# Tuning an antibody Fv against a winged helix-turn-helix domain

The starting design was an antibody Fv that sat against a largely helical face of a winged helix-turn-helix domain-containing protein from a Deltaproteobacteria bacterium. Nothing here was measured: both the structures and the outcomes are computed predictions.

Target: MNLKRAILLEYRRVHDASPAAPYLHARDGLAARLGVAYEALAAHVKELEQGRFLHWKAQDLYKLSPRGLRVTADPTELEREFPEE

Starting Fv: VH: QVQLVQSGAEVKKPGASVKVSCKAFGYTFTDYPIHWVRQAPGQGLEWVGWINPDNGATNYAQKFQGRVTMTRDTSISTAYMELSRLRSDDTAVYYCARFKLSFFMFDIWGQGTMVTVSS VL: DIQMTQSPSSVSASVGDRVTIACRASESVSFLLNWYQQRPGKAPQLLIYAAKFLRSGVPSRFSGSGSGTDFTLTINSLQPEDFATYYCQQGYLLPYTFGGGTKLEIK

A model of the two together, with the target as the first chain:
């Protein structure tokens, strides 16, 4: 299962719902929304930030970067960047 | 092969409870949420809720709050849905389905369990 | 909750026909729209995900398109095994909701 796609799509939902403040805590917010333990997500979130799909704001608070916004706008782009394993 | 196998059909009286089982084969049970979806005769599909088999967390549709309980036994890769205080409009086929987080979809479905509620 | 409306509720068609089924969401679901096929007496089966991707093994005569609120499923050159009920499902916001279904019948 490719958790990176699910993570980015969740941050996209946050962006769409609140464009002026599109932030979500990964430990407390993201894990609860996906129904997955944070320990299963932590490495993926770090890798997405290192790849400039997420921007780190503070502590464990993130938003989509411009790159993240582009790939989550088009399922073809998202599949190309994060293919099924 | 990957599949979900459900318990057999049930006939119940109004006011009773029913517990449907859903056993997973061919994949790691704790890696995927299980959702329950029902279908009344000749009707469409209605979402009931989900359980995360890894930690037991649940989320129920509002109309089932207080009447539905979802549980699992990871030692036998089995999810359960219990619906209480049954009424005639609970008559439906109840499906379990494996939920895939990547595009939020139901990729594997059980064969369905018919629950008939009649007086 | 996000309401999903399918049209038509039923359609009668012949083998070889082209059929288009519409699904509309009450608010944007982005591209998180999936399609299922349900044959009589059987469980639904995933057909298309993310509006346009075919599940492995699904024939290329099936296609999906759309984003936001308006989506379509198209079957080119209808085959006997395609007579079934088709459901759309949004994966954008809990509770995940389904369209009312479109029954495709042989003419």

Numbering runs sequentially along each chain rather than by an antibody scheme. Binder residues are labelled heavy or light.

At the centre, CDR-H3 laid heavy F103 against target R5, L9 and L78, and heavy F104 against target A6, L9 and R13. Light F31 covered target L9 and the stretch from T72 to P75, while light Y92 rested on target R13. Around this aromatic core, heavy K100 formed a salt bridge with target E84, and heavy W50 and N52 held the target loop at G35.

## Heavy P33M

Heavy P33M ranked higher than the start and became the template, the design on which further mutations were made. The CDR-H1 proline had made no lasting contact, whereas methionine grazed target L34 and G35. Heavy S102 also gained a hydrogen bond to target E84, though some packing on target R5, T76 and L78 was lost. The longer reach may have helped.

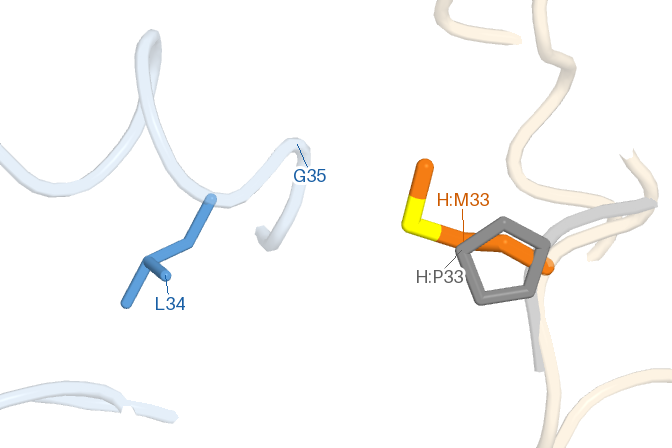
Heavy P33M beside target L34 and G35, with the old side chain gray, the new one orange and target residues blue. Only one of the repeated predictions is pictured each time, with dashes for its possible hydrogen bonds; the text goes by what most predictions agree on, which may be fewer bonds.

## Light L93W

Predicted affinity fell with light L93W. In CDR-L3, tryptophan lay against target R13, which leucine had only brushed. The added contact does not explain the drop.

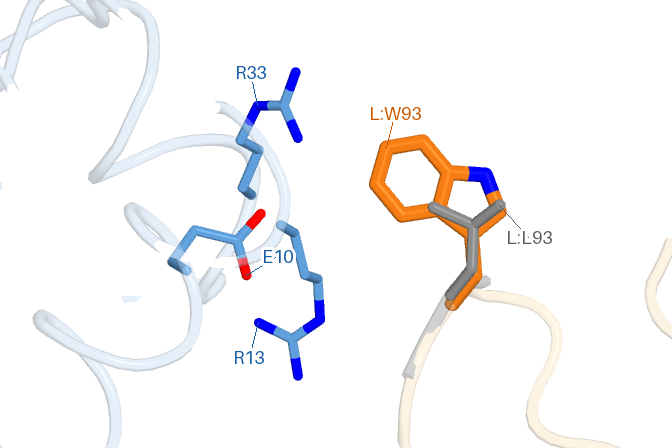
Light L93W with target E10, R13 and R33.

## Light A50R

Light A50R was expected to hurt. The CDR-L2 alanine had just reached target P75. Arginine formed a salt bridge with target E79 but also came close to target R5, and repulsion between the positive charges may have outweighed the gain.

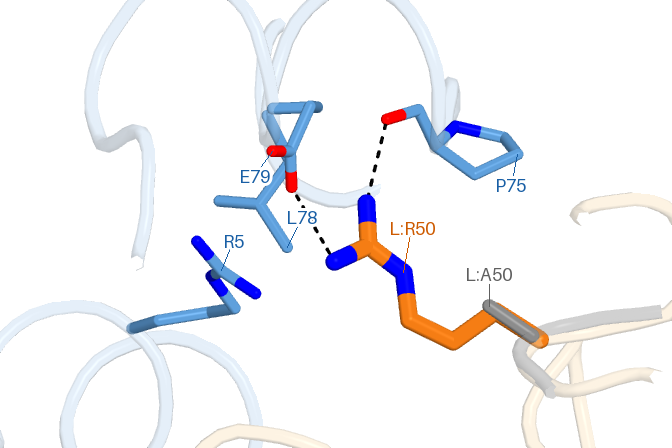
Light A50R among target R5, P75, L78 and E79.

## Light Y92K

The light Y92K variant ranked lower. Lysine kept this CDR-L3 position's packing and backbone hydrogen bond with target R13, but lost the tyrosine's hydrogen bond to target D16. That loss, or a positive charge beside arginine, could account for the result.

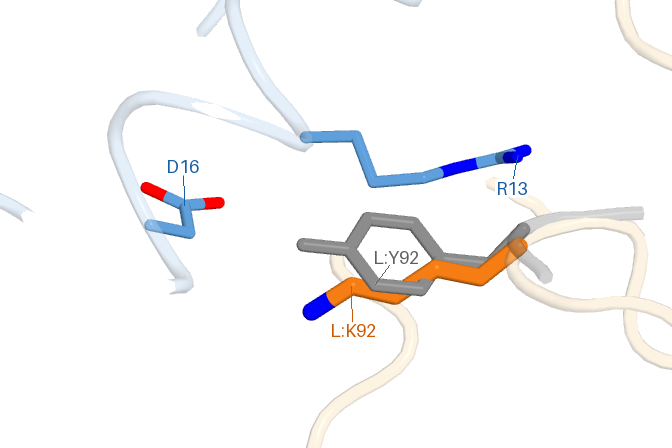
Light Y92K next to target R13 and D16.

## Light F31M

With light F31M, predicted affinity fell sharply. The CDR-L1 ring had covered target L9, A73, D74 and P75, and the variant could not be placed reliably. A flexible chain was probably a poor substitute for that broad, flat surface.

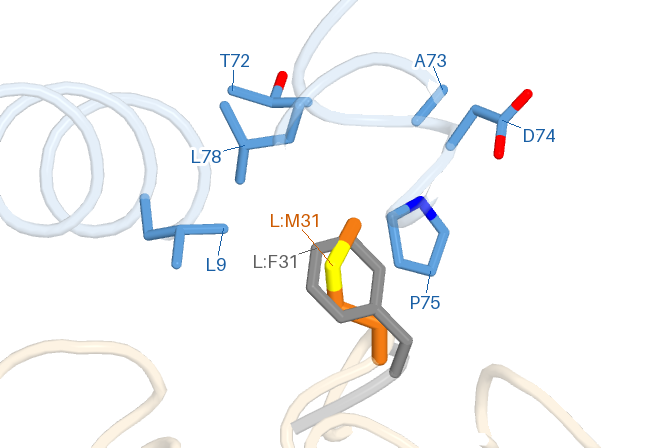
Light F31M with target L9, T72 to P75, and L78.

## Heavy Y32W + heavy S102H + light Y92P

Together, heavy Y32W + heavy S102H + light Y92P ranked far lower. In the template, heavy Y32 skimmed target M1, heavy S102 hydrogen-bonded to target R5 and E84, and light Y92 engaged target R13 and D16. The variant's placement was uncertain, and no single mutation could be blamed.

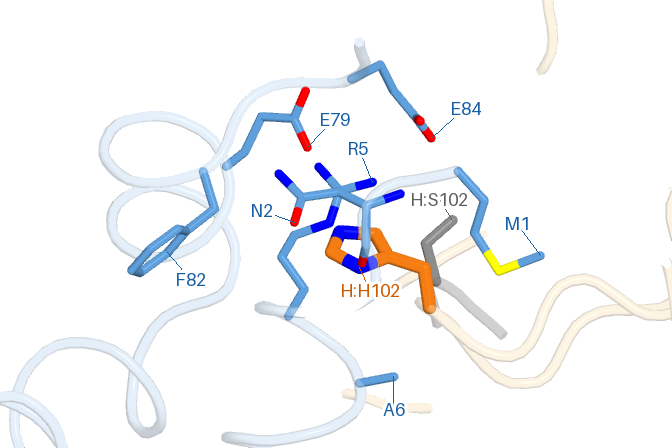
Heavy S102H overlaid on the template's pose, near target M1, R5 and E84.

## Light S30E

Light S30E was expected to hurt badly. The small CDR-L1 serine had only glancing contact with target T72, and the glutamate variant had no dependable binding pose. Size or charge may have mattered, but so slight a contact leaves the cause open.

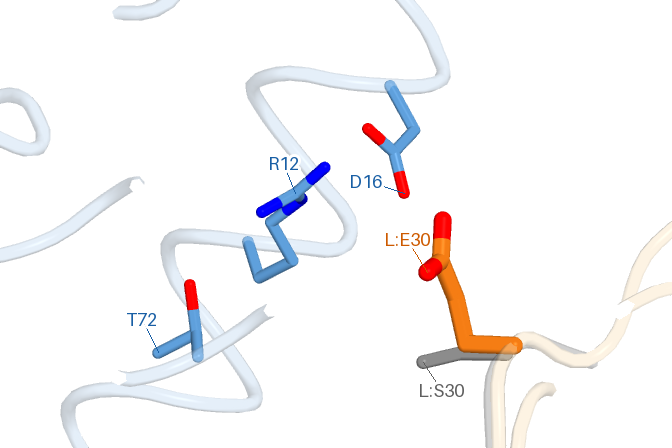
Light S30E near target R12, D16 and T72.

## Heavy L101V + light L32Y + light G91P

Predicted affinity fell steeply for heavy L101V + light L32Y + light G91P. Valine kept target M1 and added A6. Tyrosine pressed against target L9 and R13 and hydrogen-bonded to the L9 backbone, while proline retained the backbone bond to target R13. These richer contacts do not explain the fall.

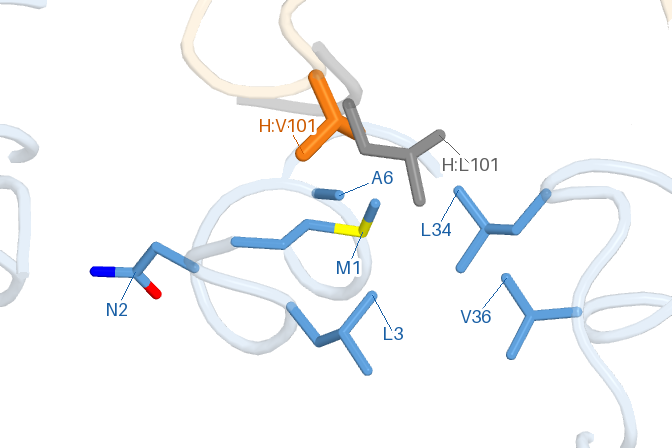
Heavy L101V with target M1, L3, A6 and V36.

## Heavy F106L

Heavy F106L was expected to help, and it joined the template. Neither residue at this CDR-H3 position touched the target consistently, so any benefit was presumably indirect, perhaps through the seating of the loop.

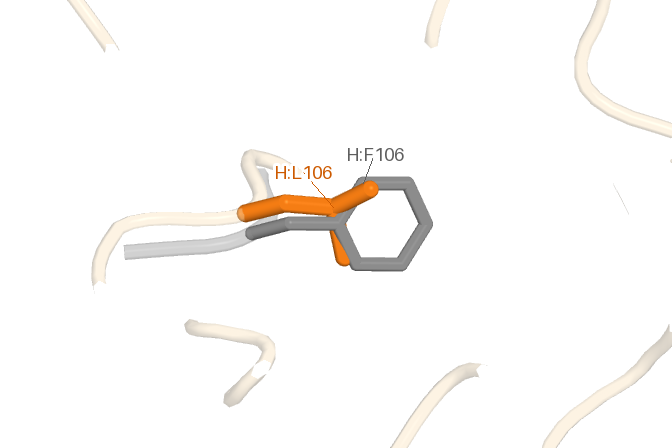
Heavy F106L, with no target residue close enough to show.

## Light L32D

Light L32D ranked far below the template. The leucine had lightly touched target L9 and R13, and with aspartate no trustworthy pose emerged. Burying a charge beside the hydrophobic core may have been costly, even with an arginine nearby.

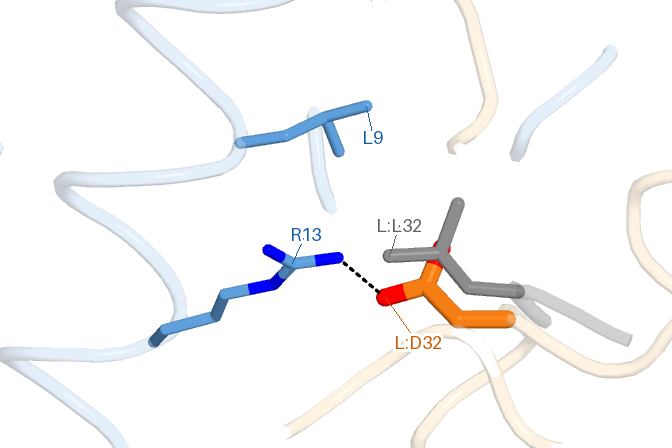
Light L32D beside target L9 and R13.

## Heavy A57V + heavy F99L + light G91S

Predicted affinity rose with heavy A57V + heavy F99L + light G91S, and all three were carried forward. The heavy positions, in CDR-H2 and CDR-H3, had no stable target contact before or after, and serine kept glycine's backbone hydrogen bond to target R13. The contacts reveal neither the cause nor which mutation mattered.

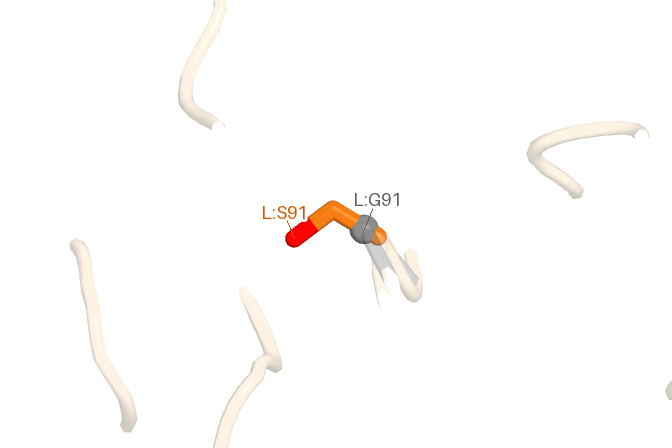
Light G91S, shown without target residues.

## Light V29I

Light V29I left the ranking essentially unchanged and was not kept. This conservative CDR-L1 swap lengthened a side chain that had no regular contact with the target in either form.

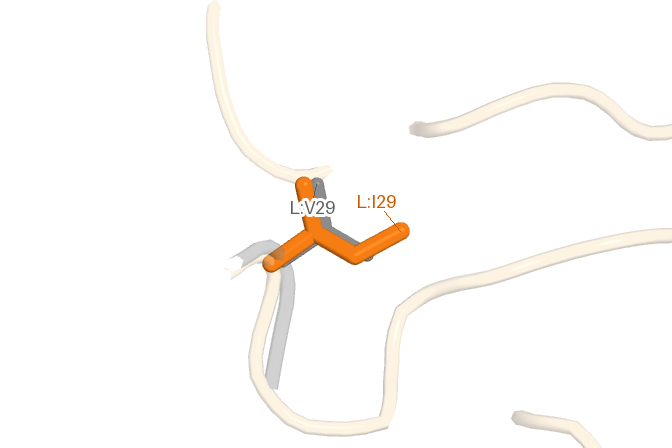
Light V29I, with no target residue in drawing range.

## Heavy D31V + heavy S102W + light Y92W

The heavy D31V + heavy S102W + light Y92W variant ranked about level, so the template stayed. Valine settled against target M1. Heavy W102 lay against target R5 and E84 but lost the hydrogen bond to E84. Light W92 covered target R12, R13 and D16, keeping the backbone bond to R13 but losing the bond to D16. Extra packing may have offset the lost polar contacts.

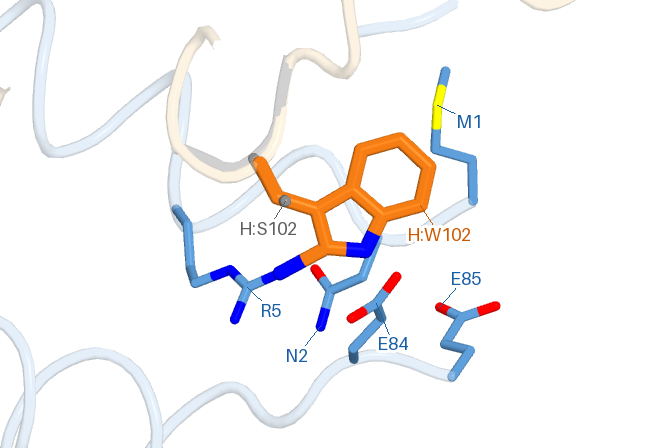
Heavy S102W with target M1, N2, R5, E84 and E85.

## Heavy W50Y + heavy L101D + light S30A

Heavy W50Y + heavy L101D + light S30A ranked lower. Tyrosine only skimmed the target loop at G35, where tryptophan had rested, and alanine lost the faint touch on target T72. Aspartate met target M1 and hydrogen-bonded to the N2 backbone. Looser loop packing is one possible cause, though the mutations were not separated.

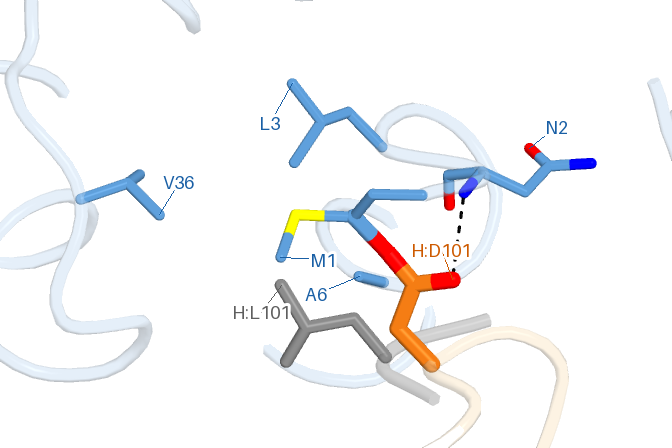
Heavy L101D among target M1, N2, L3, A6 and V36.

## Heavy M105E

Heavy M105E raised predicted affinity and entered the template. Neither side chain held a target contact, but CDR-H3 neighbours gained some: heavy K100 met target M1, and heavy L101 lay against target L3 and formed a backbone-to-backbone hydrogen bond with target N2. Glutamate may have shifted the loop toward the target's N-terminus.

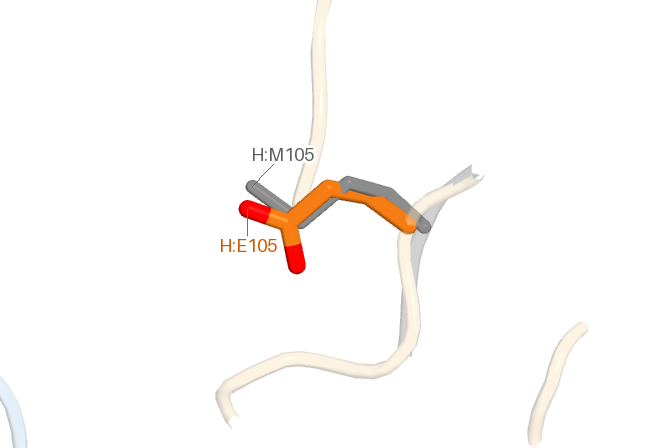
Heavy M105E, with no target residue near enough to draw.

## Light F31L

Light F31L was expected to hurt. Leucine kept target L9, D74 and P75 but lost T72 and A73, and a new salt bridge from light K52 to target D74 apparently did not compensate. As with methionine, hydrophobicity alone seemed insufficient.

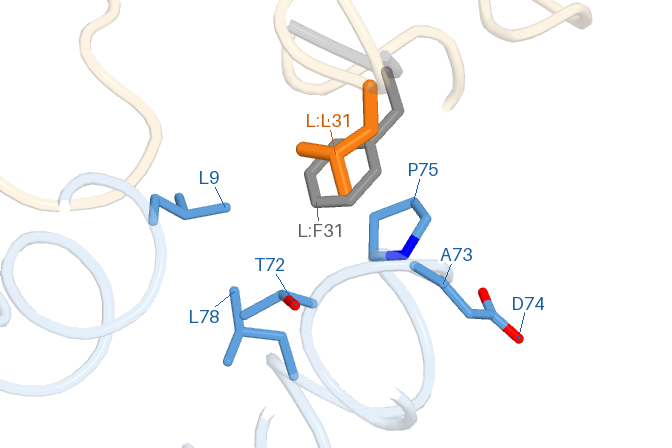
Light F31L against target L9, T72 to P75, and L78.

## Light S30Q + light F31Y + light Y92E

A large fall in predicted affinity followed light S30Q + light F31Y + light Y92E. These positions had touched target L9, R13, D16 and T72 to P75, and the variant could not be positioned with confidence. Added polarity may have disturbed that surface, but individual effects are unknown.

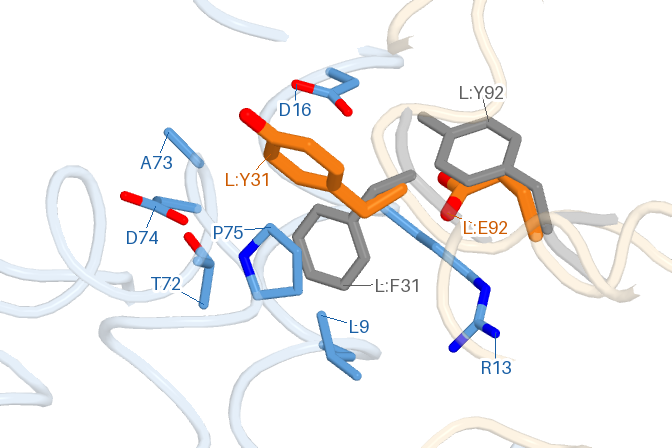
Light F31Y and Y92E overlaid on the template's pose, with target L9, R13, D16 and T72 to P75.

## The final design

The best design was the template left by heavy M105E, and it ranked far higher than the start. It carried heavy P33M + A57V + F99L + M105E + F106L and light G91S.

Final Fv: VH: QVQLVQSGAEVKKPGASVKVSCKAFGYTFTDYMIHWVRQAPGQGLEWVGWINPDNGVTNYAQKFQGRVTMTRDTSISTAYMELSRLRSDDTAVYYCARLKLSFFELDIWGQGTMVTVSS VL: DIQMTQSPSSVSASVGDRVTIACRASESVSFLLNWYQQRPGKAPQLLIYAAKFLRSGVPSRFSGSGSGTDFTLTINSLQPEDFATYYCQQSYLLPYTFGGGTKLEIK

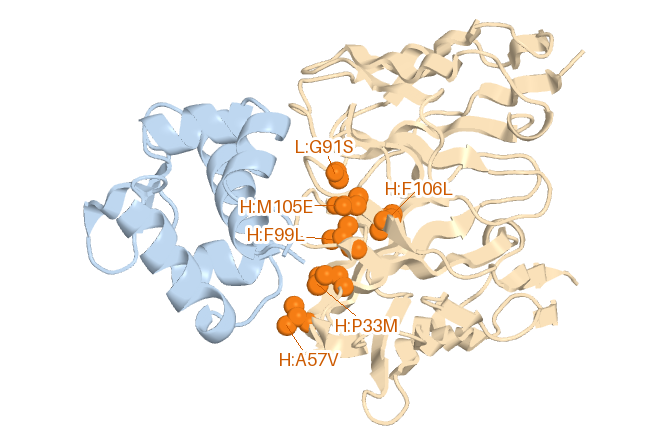
The final complex, with the target pale blue, the binder pale orange and side chains changed from the start as orange spheres.

## What this target wants

The predictions favored an aromatic core around target L9, made of heavy F103, heavy F104 and light F31. The heavy pair was never varied, but at light 31 phenylalanine outranked both leucine and methionine. Light 92 suited tyrosine, which covered target R13 and bonded to D16, although tryptophan was tolerated in combination.

At the rim, the favored design paired positive heavy K100 with target E84, used polar heavy S102 and light K52 to bond to target R5 and T76, and held target G35 with heavy W50 and N52. Backbone bonds tied heavy L101 to target N2, and light S91 and Y92 to target R13.

The predictions disfavored acidic residues at light 30 and 32, positive ones at light 50 and 92, and tryptophan at light 93. More contact did not reliably mean a higher rank. They favored keeping the core intact and adjusting supporting positions, especially in CDR-H3, whose side chains touched the target little or not at all.